Client: A phenylalanine on a loop marks this site on the target, a VOC family protein from Leptospira.

The target sequence: MPEQNVSRNKTLNLYSINLAGGENCSEPLHFYQSILGGKVLKESFGHAELELQSGLRIVFSKETEHCPVRGGTLTLHMSQNDPIDRILSHCQLLQDVPTQGYSLYEDHWGNWIWLYFAKN

My starting minibinder: GEAEIEYIMAQVRAVVARLRPVPEGNVGKRSVIKAELRVWADKLNDKINIAYAQLHPAEVAGDEAEMARLEAKLARMEDVTEQAMVLLQ

What holds them together?

Consultant: All structures and binding effects here are computed, not measured. The binder's second helix runs from the target's K62–C67 loop across its strands to its Y15, while the third helix covers that phenylalanine, target F45. Residues are the binder's unless we call them the target's.

Client: N45 grazes target G46, K62 and T64, and V60 rests against target Y15. If you tried N45->T and V60->A, what would you anticipate for binding?

Consultant: A predicted decline. T45 meets target T64, but A60 loses target Y15, and N49 loses its hydrogen bond to target T64. Either loss could matter.

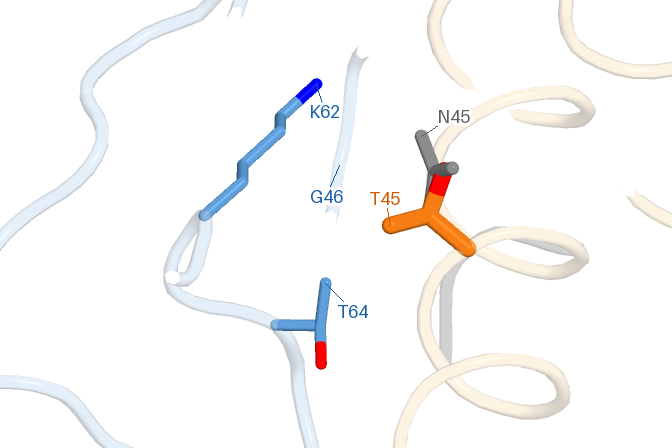
N45->T beside target G46, K62 and T64, with the old side chain gray, the new orange and target residues blue. Dashes in these pictures mark polar contacts in a single prediction; the description keeps to bonds found in a majority of the models.

Client: Assume I50->V, H56->S, V60->L and E82->W. I50 brushes target C67, H56 and V60 touch target Y15, and E82 touches target F45. Is binding predicted to drop?

Consultant: Yes, sharply, and no reliable pose emerges. H56 also hydrogen-bonds to target E49, which serine may be too short to reach.

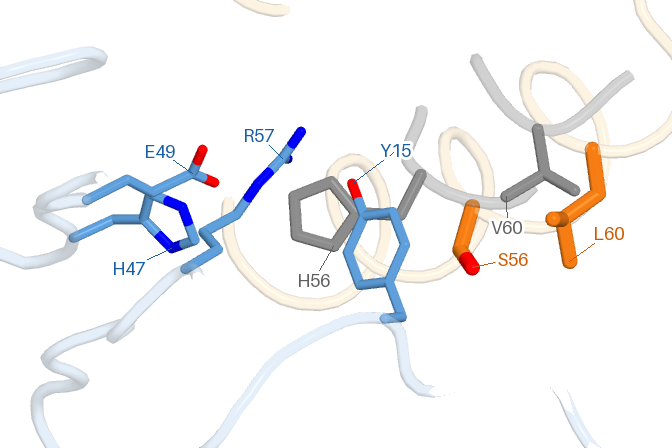
H56->S and V60->L near target Y15, H47, E49 and R57.

Client: D46 hydrogen-bonds to target T64 and H66, I50 borders target C67, and V86 contacts target F45. How do D46->M, I50->R and V86->G change affinity?

Consultant: They probably lower it greatly, with no dependable pose predicted. Methionine cannot replace aspartate's hydrogen bonds, and glycine offers no side chain for packing; both may contribute.

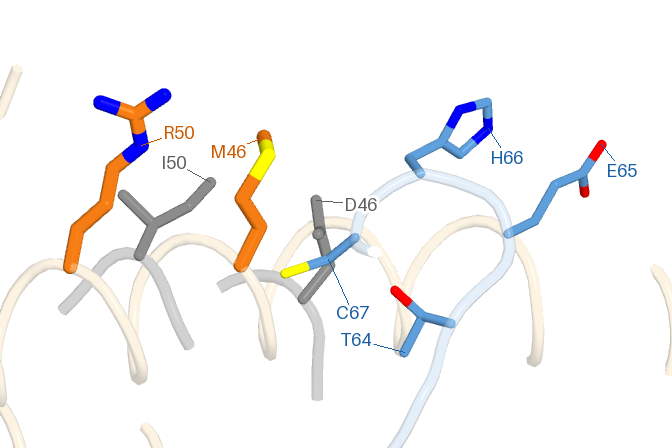
D46->M and I50->R beside target T64 through C67.

Client: R38 forms a salt bridge with target E23, while I50, E78 and M85 adjoin target C67, S44 and F45 respectively. With R38->Q, I50->F, E78->H and M85->F, is binding tightened or loosened?

Consultant: Much loosened, by the look of the prediction. The pose is uncertain, so lost charge pairing and aromatic crowding are only guesses.

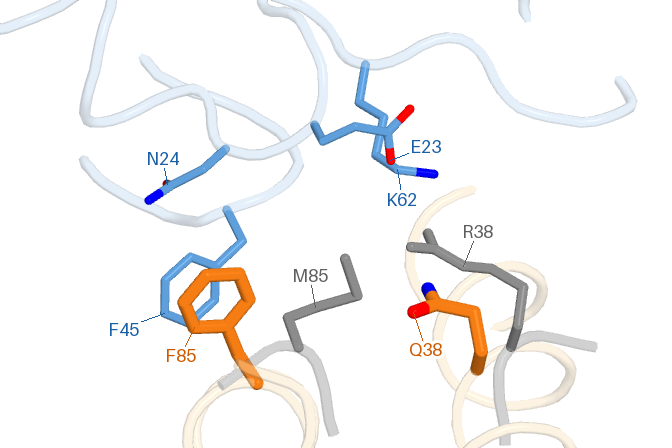
M85->F and R38->Q with target E23, F45 and K62.

Client: A14 and M67 have no stable target contact, and N45 only skims the surface. Is the variant with A14->E, N45->Q and M67->Q a poorer binder than the incumbent, still our starting design?

Consultant: No, it is predicted to bind better and becomes the incumbent. Q45 settles against target G46 and T64, and D42 gains a salt bridge to target K62. Glutamine's extra reach plausibly helps, though its effect isn't isolated.

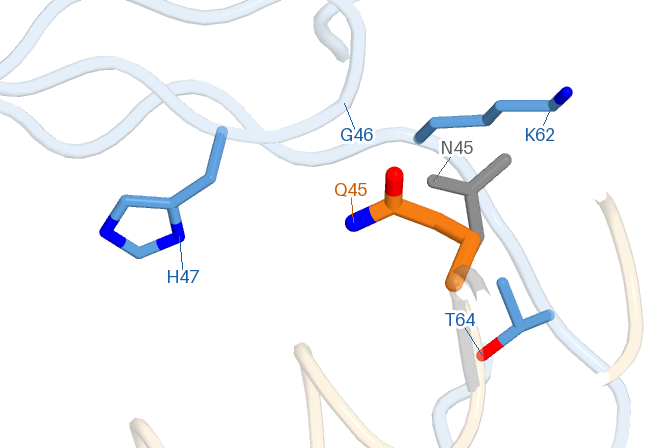
N45->Q near target G46, H47, K62 and T64.

Client: D46 holds target T64 and H66, and N49 hydrogen-bonds to the target's T64 and K62 backbone. What would you anticipate from D46->N and N49->K?

Consultant: A steep predicted decline, without a trustworthy pose. This loop may need both aspartate's charge and asparagine's compact amide.

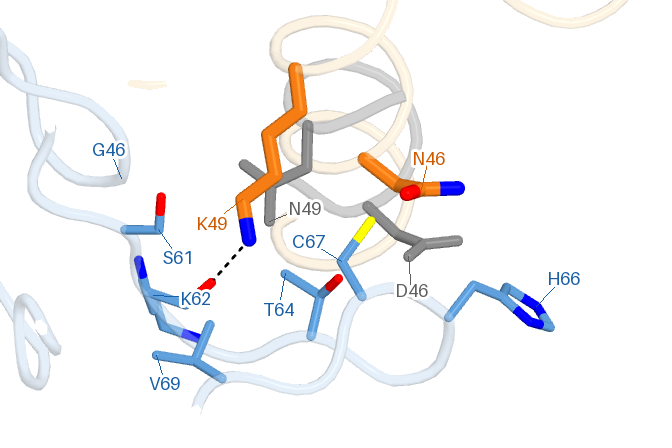
N49->K and D46->N among target K62, T64, H66 and C67.

Client: R38 now just brushes target E23, Y52 lies against target K42 and H47, and V60 against target Y15. Assuming R38->K, Y52->N and V60->I, is binding predicted to drop?

Consultant: Yes. K38 pairs with target E23 and N52 hydrogen-bonds to target K42, but I60 loses target Y15 and H56 its bond to target E49. The new polar contacts apparently cannot compensate.

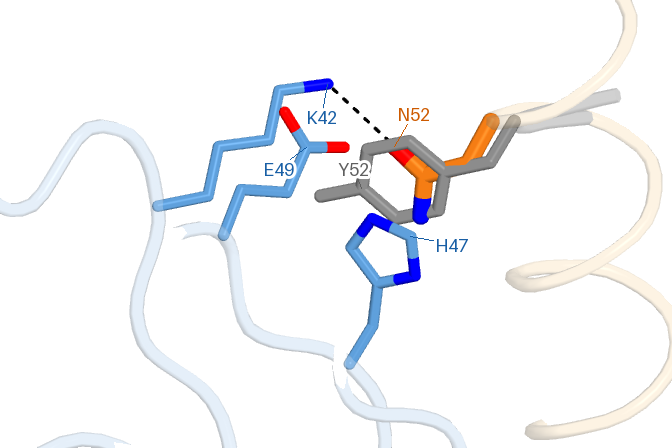
Y52->N beside target K42, H47 and E49.

Client: Neither P57 nor D79 steadily touches the target. How do P57->A and D79->E change affinity?

Consultant: They are predicted to raise it, so both carry forward. Neither gains a contact that explains this. Removing proline might steady the second helix beside H56.

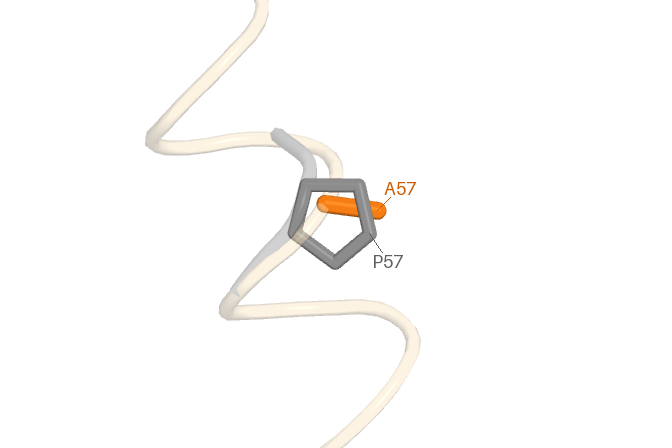
P57->A, with no target residue close enough to draw.

Client: D46 and I50 meet the target's H66 loop, E59 bonds to target Y15 and R57, and E82 touches target F45. Do D46->M, I50->L, E59->I and E82->Q tighten or loosen binding?

Consultant: They loosen it greatly in the prediction, leaving no credible pose. Removing carboxylates from two separate polar anchors is a likely cause.

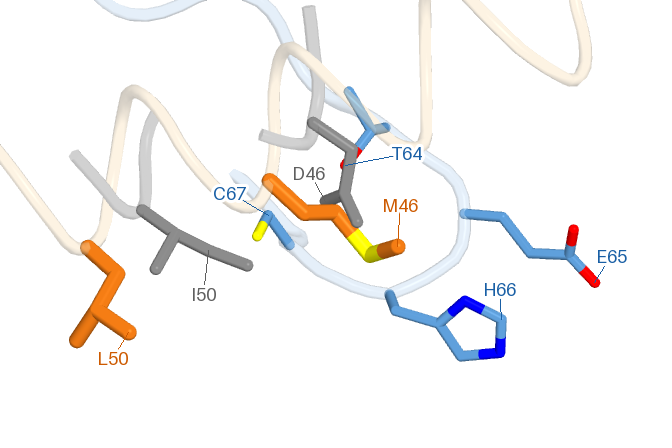
D46->M and I50->L near target T64 through C67.

Client: Q45 and D46 both touch target T64, Y52 target K42 and H47, and E82 target F45. Is the variant with Q45->F, D46->E, Y52->F and E82->R a poorer binder?

Consultant: Yes, far poorer as modelled. F52 and R82 keep their partners, and the binder's new F45 meets target F45, G46 and K62. However, E46 loses hydrogen bonds to target T64 and E65, D42 its salt bridge, and V86 its packing. Glutamate may be too long here.

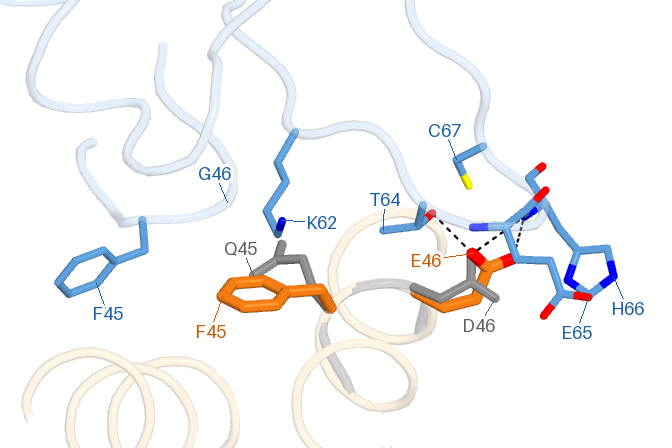
D46->E and Q45->F with target F45, G46, K62, T64 and H66.

Client: Y52 covers target K42 and H47, H56 bonds to target E49, and V60 touches target Y15. What would you expect from Y52->L, H56->S and V60->Y?

Consultant: A large predicted decline. L52 keeps only target H47, S56 only target Y15, and Y60 merely grazes target N13. The smaller residues at 52 and 56 seem unable to span two partners.

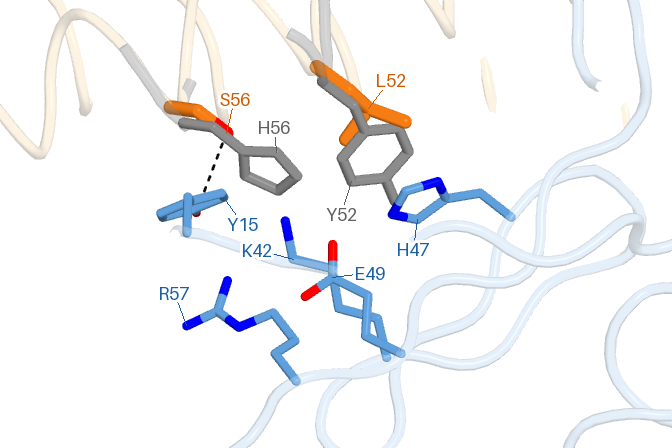
H56->S and Y52->L near target Y15, K42, H47 and E49.

Client: Assume N49->H, Y52->L, H56->Y and M85->R, replacing residues that contact target T64, H47, E49 and F45 respectively. Is binding predicted to drop?

Consultant: Yes, heavily, and the pose is unresolved. Larger rings may disrupt closely spaced hydrogen bonds, but no single mutation can be blamed.

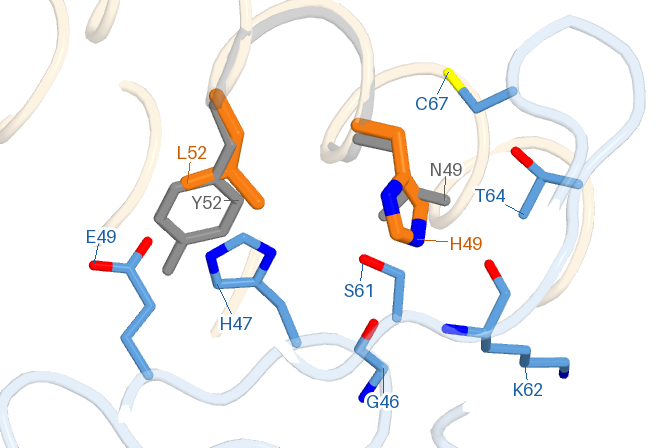
N49->H and Y52->L, overlaid on the earlier design's pose, near target H47, K62 and T64.

Client: A35, L55, A61 and T81 lack lasting target contacts. How do A35->P, L55->Q, A61->D and T81->Q change affinity?

Consultant: They raise the computed affinity, making this the incumbent. Q55 only brushes target K42 and the others stay clear, so their contacts leave the gain unexplained.

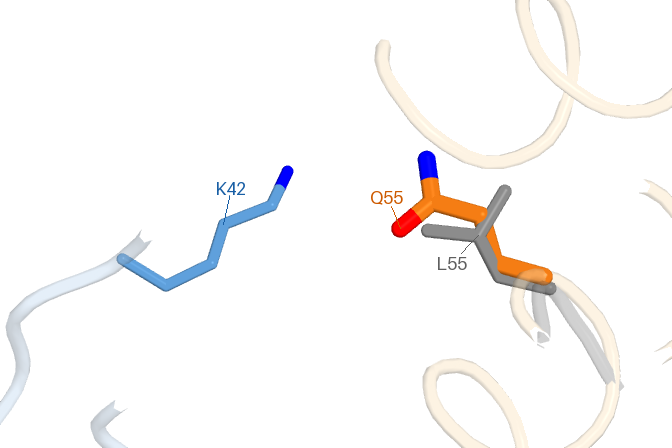
L55->Q beside target K42.

Client: Q45 sits against target G46 and T64, and H56 and V60 against target Y15. With Q45->N, H56->G and V60->Y, is binding tightened or loosened?

Consultant: Greatly loosened, as modelled. Y60 hydrogen-bonds to target N13, but N45 loses target G46, G56 loses target E49, and D46 sheds some loop contacts. Shortening probably weakens both patches.

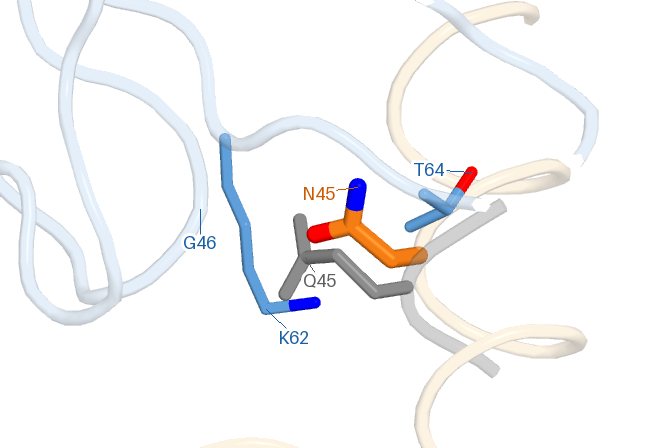
Q45->N near target G46, K62 and T64.

Client: H56 hydrogen-bonds to target E49, and E78 now to target S44. Does the variant with H56->F and E78->H bind more poorly than the incumbent?

Consultant: Yes, it is predicted to be far poorer, with no settled pose. Phenylalanine keeps a ring but lacks histidine's nitrogens, suggesting that shape alone is insufficient, though E78->H may contribute.

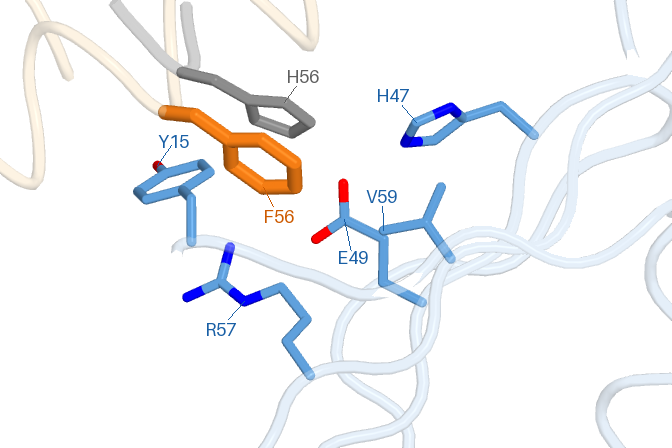
H56->F among target Y15, H47, E49 and R57.

Client: I50 now leans on target H66, and E71 forms a salt bridge with target K42. What would you anticipate from I50->Y and E71->F?

Consultant: A predicted decline. Y50 just skims target C67 and F71 target K42, while D46 loses a backbone bond to target E65. Glancing aromatic contacts seem a poor exchange for packing and charge pairing.

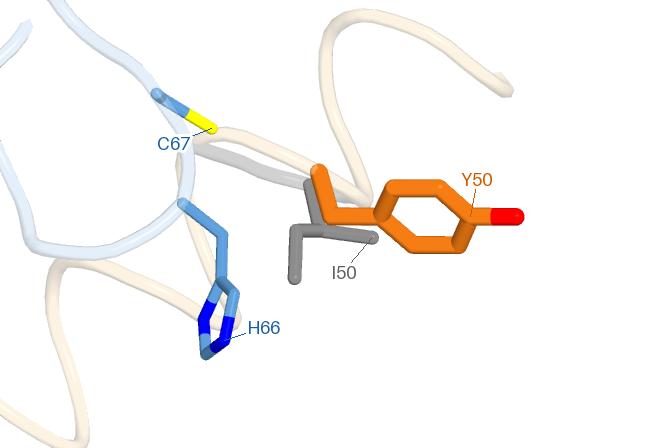
I50->Y beside target H66 and C67.

Client: E78 bonds to target S44, while E82 now scarcely reaches target F45. Assuming E78->T and E82->Y, is binding predicted to drop?

Consultant: Yes, steeply. Y82 packs against target F45, but T78 loses contact. Threonine may be too short, or tyrosine's bulk unwelcome.

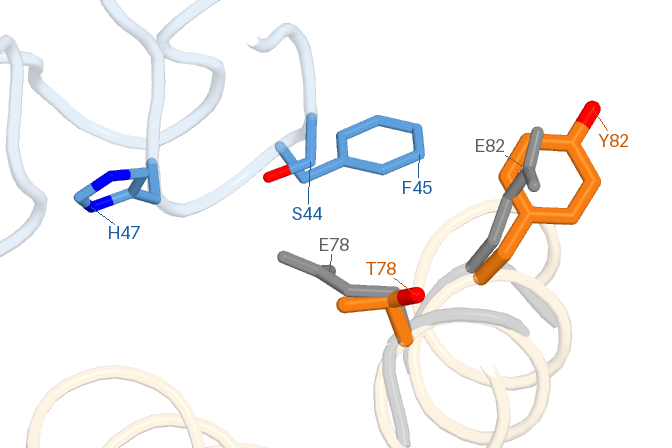
E82->Y and E78->T near target S44, F45 and H47.

Client: Which design is best overall?

Consultant: The one combining A14->E, A35->P, N45->Q, L55->Q, P57->A, A61->D, M67->Q, D79->E and T81->Q. It is predicted to bind far better than the start, with a confidently modelled interface.

Its sequence: GEAEIEYIMAQVREVVARLRPVPEGNVGKRSVIKPELRVWADKLQDKINIAYAQQHAAEVDGDEAEQARLEAKLARMEEVQEQAMVLLQ

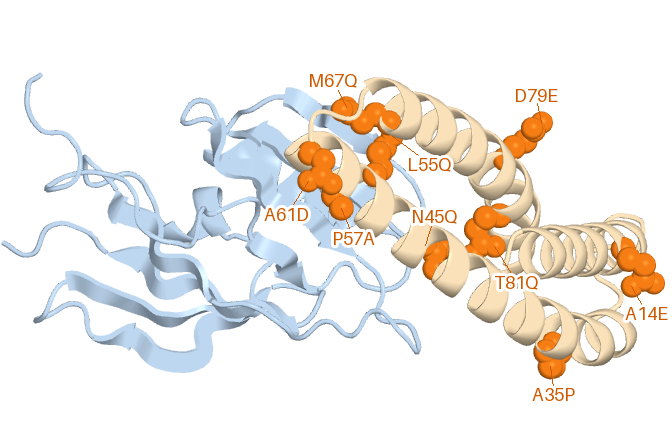
The final complex, with the target pale blue, the binder pale orange and side chains changed from the start as orange spheres.

Client: What does this target want from a binder?

Consultant: The predictions favor short hydrogen-bonding side chains, D46 and N49, at the target's K62–C67 loop, supported by acidic D42, the longer amide Q45 and aliphatic I50. Farther along, they favor aromatic Y52 against target K42 and H47, the polar ring of H56 between target Y15 and E49, and compact V60 on target Y15. Glutamates at 59, 71 and 78 reach target R57, K42 and S44 respectively, while hydrophobic M85 and V86, with Q89, cover target F45.

They argue against replacing D46, N49 or H56, shrinking Y52, or adding bulk at 50 or 60. Mutations always come in groups, so these individual preferences are inferences. Every predicted gain leaves those anchors in place and changes residues with little or no previous target contact.